A binder for this site on the Mut7-C RNAse domain-containing protein from the TACK group has to meet several kinds of chemistry at once. Aromatic and aliphatic side chains lie beside positively charged arginines and stretches of exposed backbone. Covering the greasy parts sheds water, but any polar group covered along with them needs a new partner.

The structures and binding effects described here are model predictions, so experiments might show something different.

Target sequence: MAKLLLDSMCGRIARWLRFLGFDVVYAQDMEDDDIIKVARSTARVIVTRDRGLHLKALKLGLPSILLTSTNHVKNMAVILRSLDVLPSLPPVKTRCPLCNSPLIEVKAEDVKELLPSSNIATRYDKFWICPSCDKVYWIGSHWKNIKKVLDEILKEMREECDENCSR

Starting minibinder, 85 residues: QKLLSRKQLNSLFQMIFMNFMFGGNADQFQEFVDLLKSGQDEEFMRKFFSFLKENMPEEYEEFFQSEEMRQHFKQFMKQEIDKIQ

Predicted structure:
Amino acid sequence: MAKLLLDSMCGRIARWLRFLGFDVVYAQDMEDDDIIKVARSTARVIVTRDRGLHLKALKLGLPSILLTSTNHVKNMAVILRSLDVLPSLPPVKTRCPLCNSPLIEVKAEDVKELLPSSNIATRYDKFWICPSCDKVYWIGSHWKNIKKVLDEILKEMREECDENCSR
Amino acid sequence: QKLLSRKQLNSLFQMIFMNFMFGGNADQFQEFVDLLKSGQDEEFMRKFFSFLKENMPEEYEEFFQSEEMRQHFKQFMKQEIDKIQ
Repeated sequence: MAKLLLDSMCGRIARWLRFLGFDVVYAQDMEDDDIIKVARSTARVIVTRDRGLHLKALKLGLPSILLTSTNHVKNMAVILRSLDVLPSLPPVKTRCPLCNSPLIEVKAEDVKELLPSSNIATRYDKFWICPSCDKVYWIGSHWKNIKKVLDEILKEMREECDENCSR
Repeated sequence: QKLLSRKQLNSLFQMIFMNFMFGGNADQFQEFVDLLKSGQDEEFMRKFFSFLKENMPEEYEEFFQSEEMRQHFKQFMKQEIDKIQ
């Protein structure tokens, strides 16, 4: 998958992309010239709400995706279409939404002392840990809400294509 | 009910955070963070846990039935609030 660089106004998008398995650098408090330098040196696609940064990147031959909507689902659909990627449901390989490190699949017994109750360890069979920040993840009851949003994003991607591709 | 350790609170917070951020309620979560940052602890307690009871009822029932645990979790969030963007 492509590696991405998101500017400071794209924090929610960055976390979602990491959850979907993208390698995302989130550029807080960086000037446009520094963003461009990092994008070039790391071969990252720029994702930005800043039209000025977007046009500058394109003039310099760097790939860039401009986000123009306030709708999170539409913005995610634009990115995924631009990158020609259909994410797995659930994601096969994912990254820590907070720190970008690849998550490592572990067994319940390996993380039992970190879980808020022993019931979680017996109820669910797949767990992940971030090796950088030691946060634990699992597919529990909260997953149904997350899946609903993912389904909306995928529907948005297909509907926009259907309108443009109806010919 | 026994109070959770800091490591257990971190995992519980992470689960709740995932639900808000990826379950369509990121704006609501920011509102709760803003209440804590402005020192409106009582309003936070009322709104946040009412929202959890409505939207994450199984987690609310398991972890937040006692006022003591709700206060414990609020204090955890206050300590971590500067890390939340």

In the starting design, helix 1 supplied most of the interface. Its early residues lay against the target's Leu114 to Pro116, its middle crossed the target's Lys135 to Trp138, and its Phe22 reached the target's Trp16 and Phe19. Helices 2 and 4 added further contacts. A script chose the changes, making each mutant from the running best.

## Mutant 1: Lys7→Arg

Lys7→Arg, early in helix 1, scored about level with the starting design, which remained the running best. Either side chain rested against the target's Leu114, so one long, positive residue apparently stood in for the other. A new hydrogen bond from binder Asn19 to target Asn145 brought no evident benefit.

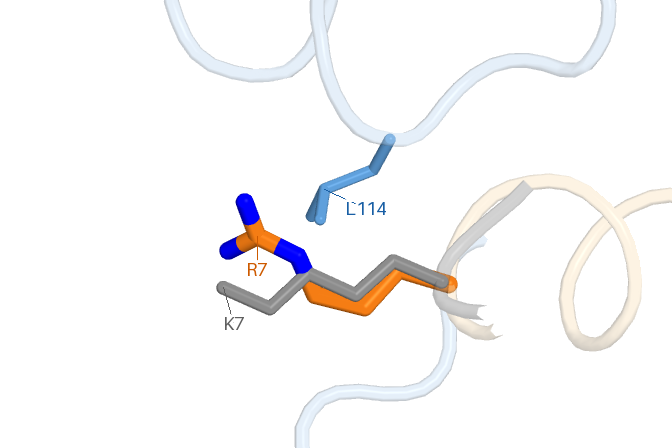
Lys7→Arg beside target Leu114, with the old side chain in gray, the new one in orange and the target in blue. In every panel, a dashed line is a polar contact in that particular model; a bond that most other predictions lack is treated as absent in the text.

## Mutant 2: Met21→Glu

Met21→Glu, late in helix 1, came out ahead in the prediction and became the running best. Methionine had only grazed the target's Arg15 and Trp16, whereas glutamate lay against Arg15 and formed a salt bridge with it. Giving that arginine an opposite charge probably explains the gain. Elsewhere, binder Phe17 lost contact with the same arginine, and binder Asn19 gained a hydrogen bond to target Asn145.

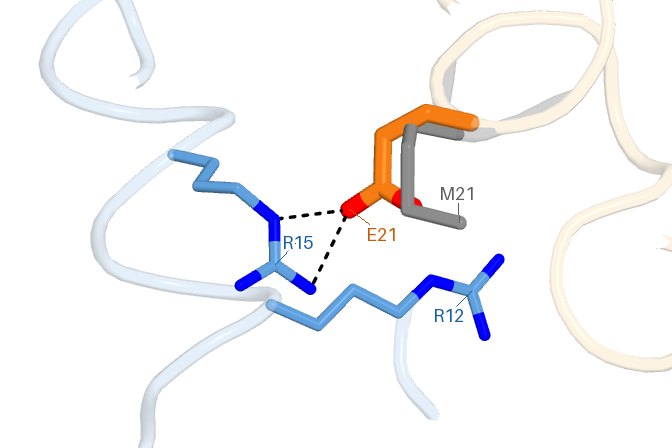
Met21→Glu with the target's Arg12 and Arg15.

## Mutant 3: Asp82→Lys

The calculation was essentially indifferent to Asp82→Lys in helix 5, and the change was not kept. Neither residue made lasting contact with the target, which likely explains why reversing the charge mattered so little.

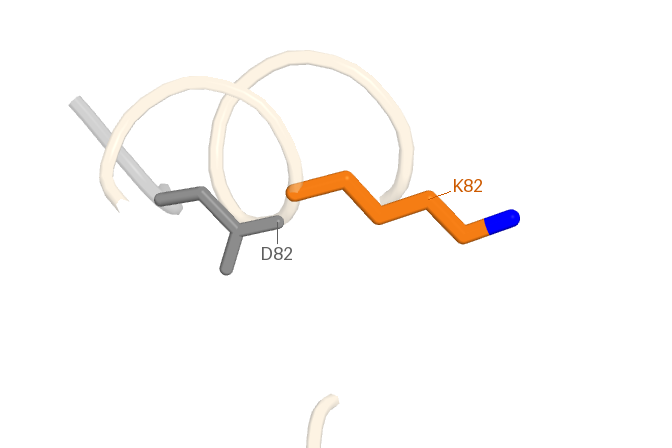
Asp82→Lys, with no target residue near enough to be drawn.

## Mutant 4: Asn19→Ser + Glu21→Lys + Gln85→Thr

Asn19→Ser + Glu21→Lys + Gln85→Thr scored far below the running best. Lysine replaced the salt bridge to target Arg15 with a nearby like charge. Serine still touched target His142 but lacked the hydrogen bond to Asn145, while threonine at the binder's tail gave up only glancing contacts. Binder Ala26 also left target Arg12. Repulsion is the most plausible cause, though the changes were not tested separately.

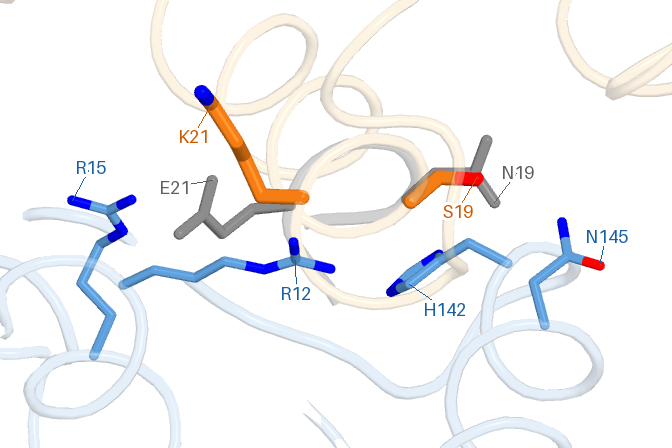
Glu21→Lys and Asn19→Ser with the target's Arg12, Arg15, His142 and Asn145.

## Mutant 5: Gln8→Leu + Glu21→Asp + Ala26→Gln

Gln8→Leu + Glu21→Asp + Ala26→Gln was strongly disfavored by the calculation. In helix 1, leucine touched the target's Leu114 and Pro116 but could not reproduce glutamine's hydrogen bond to the Leu115 backbone. Aspartate retained the salt bridge to target Arg15 and added a backbone hydrogen bond with Arg12, which the new glutamine in helix 2 only skimmed.

Helix 4 gained contacts, but helix 1 lost others with the target's Lys135, Leu98 and Phe19. The binder may have settled differently, and no single change can be blamed.

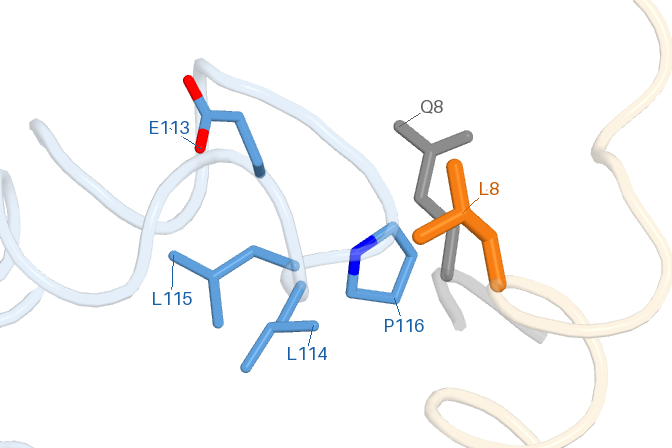
Gln8→Leu beside the target's Glu113, Leu114, Leu115 and Pro116.

## Mutant 6: Met15→Lys

With Met15→Lys in the middle of helix 1, the design came out behind in the prediction. Methionine had lain against the target's Trp138 and His142. Lysine kept only the tryptophan contact, and binder Glu59 lost its hydrogen bond to target Ser141. A charge may be costly here when nothing replaces the water around it.

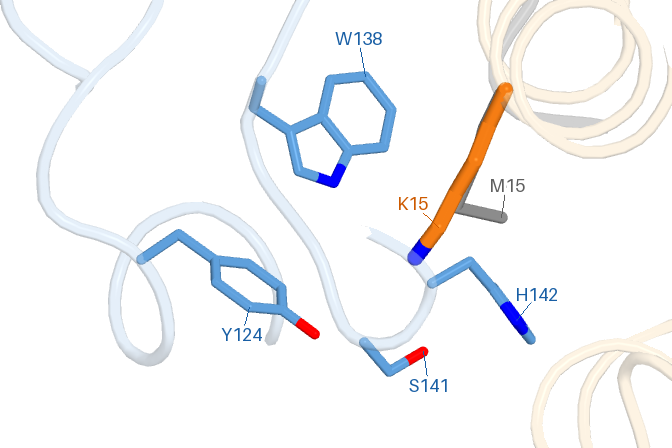
Met15→Lys among the target's Tyr124, Trp138, Ser141 and His142.

## Mutant 7: Ser11→Asn + Asn19→Ala + Lys83→Glu

Ser11→Asn + Asn19→Ala + Lys83→Glu was computed to be favorable, and all three changes joined Glu21 in the running best. Serine, in helix 1, had hydrogen-bonded to the backbone of target Leu114. Asparagine kept that bond and also reached the backbone of target Asp134 and Val136. An amide can both donate and accept hydrogen bonds, making it a plausible, though unproven, source of the gain.

Alanine stayed against target His142 without the bond to Asn145, and binder position 83 had no lasting contact. Binder Met56 gained a contact with target His142, while binder Leu4 lost one with Pro116.

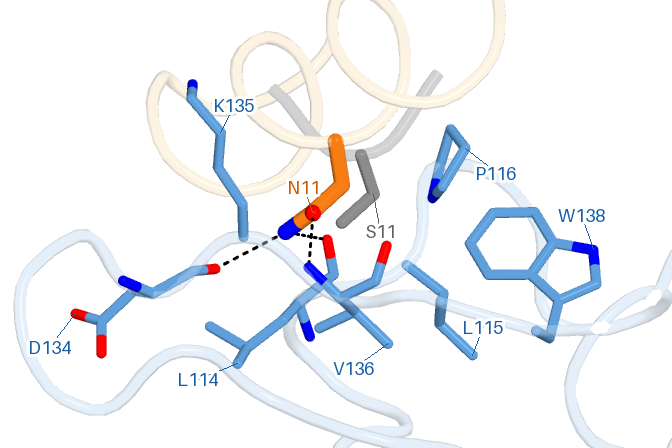
Ser11→Asn with the target's Leu114 to Pro116, Asp134 to Val136, and Trp138.

## Mutant 8: Phe63→Leu

In helix 4, Phe63→Leu scored below the running best. The ring had covered the target's Pro116 and Ser117, while the smaller leucine reached only the proline. Helix 1 gained some packing, but its Asn10 and Asn11 lost hydrogen bonds. Aromatic faces often sit well on proline, which may be why phenylalanine suited this loop.

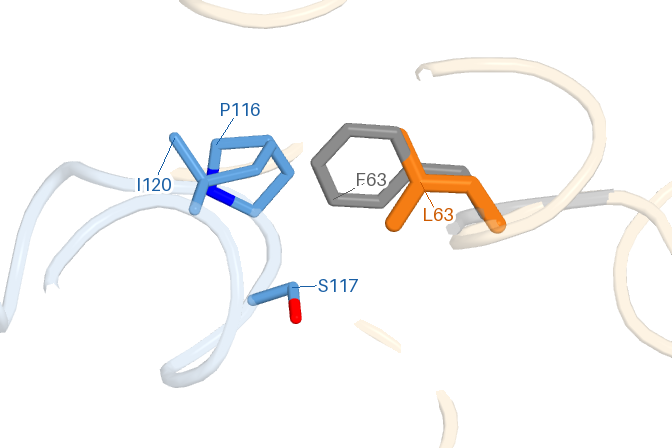
Phe63→Leu with the target's Pro116, Ser117 and Ile120, the old binder laid onto the new pose.

## Mutant 9: Lys7→Met + Phe17→Gly + Phe22→Ile

Lys7→Met + Phe17→Gly + Phe22→Ile, all in helix 1, came out far behind in the prediction. The binder could not be placed reliably, so there are no new contacts to interpret. Previously, Lys7 had touched target Leu114, Phe17 had touched target Leu98, and Phe22 had nestled among the target's Arg15, Trp16, Phe19, Pro97 and Ile146. Removing both rings could have cost hydrophobic packing, and glycine may also have loosened the helix.

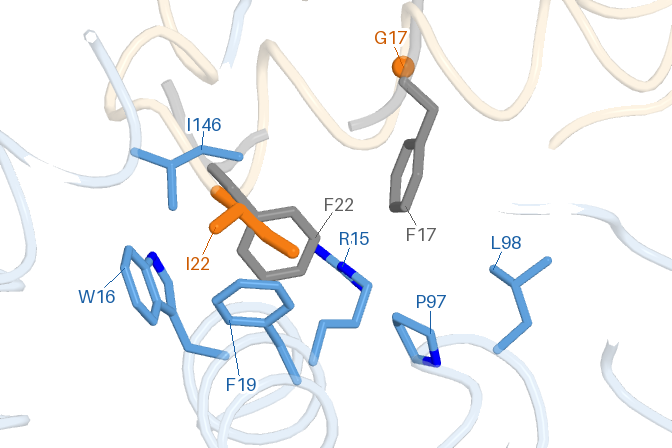
Phe22→Ile and Phe17→Gly with the target's Arg15, Trp16, Phe19, Pro97, Leu98 and Ile146.

## Mutant 10: Lys7→Arg + Gln14→Met + Glu21→Met

The calculation disfavored Lys7→Arg + Gln14→Met + Glu21→Met. Arginine stayed on target Leu114, and Met14 added target Leu98 to glutamine's contacts with Lys135 and Tyr137. Met21, however, gave up the salt bridge to target Arg15, and binder Asn10 and Asn11 lost bonds to the target backbone. Undoing the earlier gain at position 21 probably contributed, and could have masked any benefit at position 14.

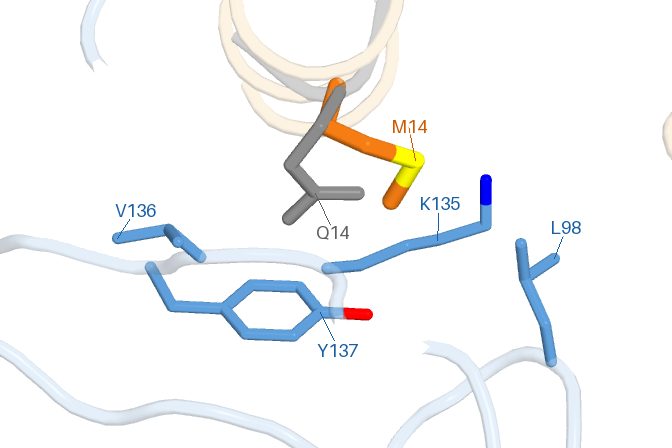
Gln14→Met with the target's Leu98, Lys135, Val136 and Tyr137.

## Mutant 11: Lys7→Gln + Phe22→Met

Lys7→Gln + Phe22→Met was computed to be highly unfavorable. Glutamine preserved the contact with target Leu114. Methionine still reached the target's Trp16, Phe19 and Ile146 but missed Arg15 and Pro97, suggesting that a flexible chain filled this pocket less well than a broad ring. Binder Asn10 and Asn11 again lost bonds to the target backbone, and removing the charge at position 7 may also have mattered.

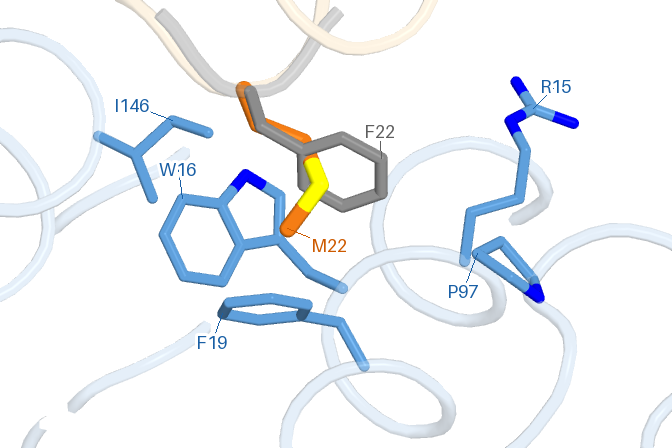
Phe22→Met among the target's Arg15, Trp16, Phe19, Pro97 and Ile146.

## Mutant 12: Gln14→Ile + Met15→Asn

Gln14→Ile + Met15→Asn, neighbors in helix 1, scored above the running best and were carried forward. Isoleucine kept the contacts with target Lys135 and Tyr137 and added hydrophobic packing against Leu98. Asparagine remained against target Trp138 while hydrogen-bonding to the backbone of Val136 and Trp138. Unlike the earlier lysine, this polar residue found partners.

Together, these gains seem to have outweighed hydrogen bonds lost by binder Asn10 and Asn11, although the credit cannot be divided between the changes.

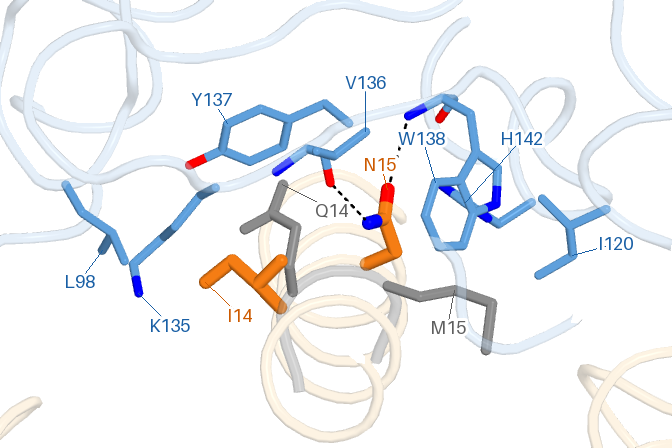
Gln14→Ile + Met15→Asn with target residues including Leu98, Val136, Tyr137 and Trp138.

## Mutant 13: Phe22→Met + Ala26→Asp

Phe22→Met + Ala26→Asp came out behind in the prediction. Aspartate, in helix 2, kept alanine's contact with target Arg12 and added a salt bridge, but methionine again lost the ring's contacts with target Arg15 and Pro97. The new charge pair apparently could not make up for poorer packing. What aspartate would do alone remains unknown.

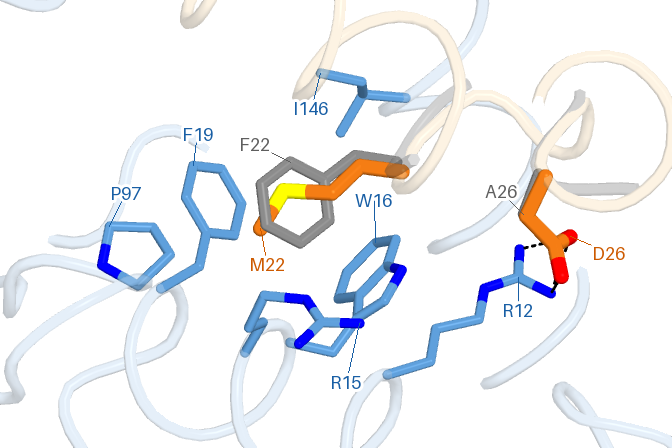
Phe22→Met + Ala26→Asp with the target's Arg12, Arg15, Trp16, Phe19, Pro97 and Ile146.

## Mutant 14: Glu80→Gln

Glu80→Gln was computed to be roughly neutral, leaving the running best as it was. Charged or not, this helix 5 position made no persistent contact with the target.

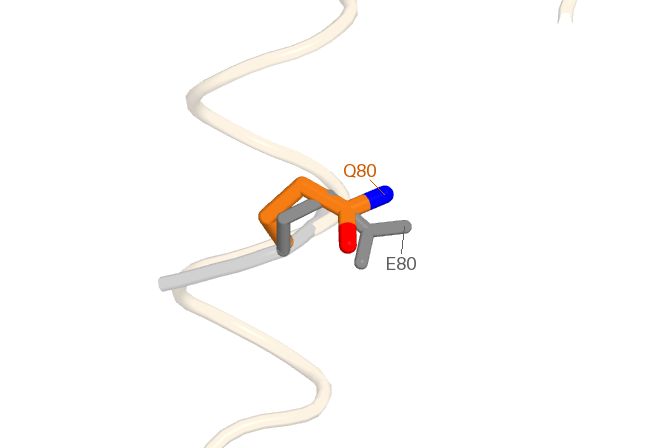
Glu80→Gln, with no target residue close enough to show.

## Mutant 15: Phe63→Lys

Phe63→Lys was disfavored by the calculation and was dropped. Phenylalanine had spanned the target's Pro116, Ser117 and Ile120. Lysine hydrogen-bonded to the proline's backbone but kept only the packing against Ser117, and binder Glu21 lost its packing against target Arg15. As with leucine, the replacement seems to have offered too little in exchange for the ring's broad surface.

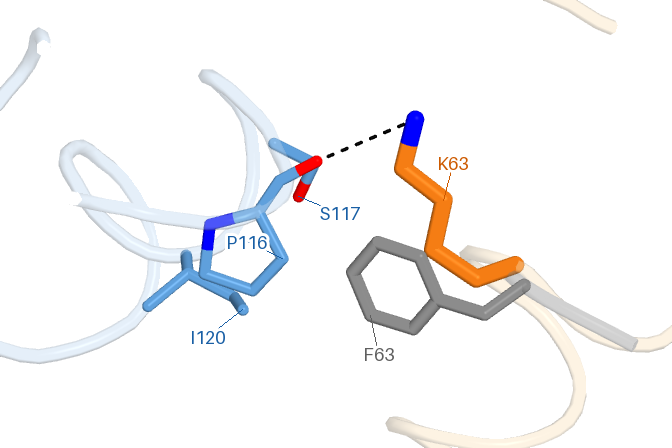
Phe63→Lys beside the target's Pro116, Ser117 and Ile120.

## What this target wants

The overall best was mutant 12, which scored far above the starting design and carried Ser11→Asn + Gln14→Ile + Met15→Asn + Asn19→Ala + Met21→Glu + Lys83→Glu.

Final sequence: QKLLSRKQLNNLFINIFMAFEFGGNADQFQEFVDLLKSGQDEEFMRKFFSFLKENMPEEYEEFFQSEEMRQHFKQFMKQEIDEIQ

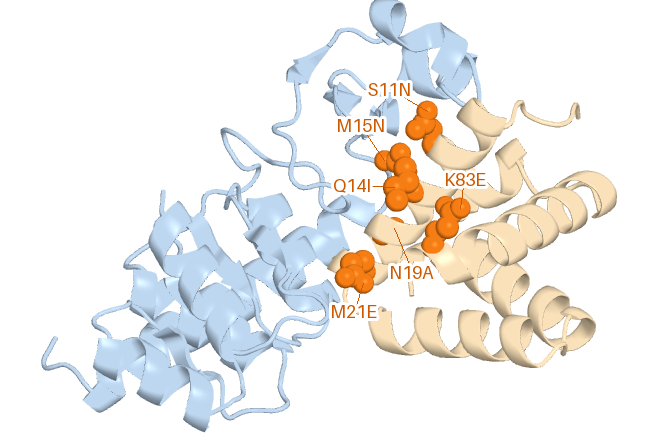
The final complex, with the target in pale blue, the binder in pale orange and side chains that differ from the start as orange spheres.

The predictions favor an interface carried by helix 1 and supported by helix 4, with an aromatic ring on each: Phe22 in the target's pocket around Trp16 and Phe19, and Phe63 over its Pro116 loop. They also favor glutamate at binder position 21, opposite target Arg15, the only improvement traced to a single change.

On the less direct evidence of combined changes, they favor amides at binder positions 8, 11 and 15 to pair with exposed target backbone, and a hydrophobic residue such as isoleucine at 14. Alanine sufficed at 19, while charge at 80 and 82 made little difference. The predictions argue against lysine at 15 or 21, and against trading away the rings at 22 or 63, even when a new salt bridge or hydrogen bond comes with the trade.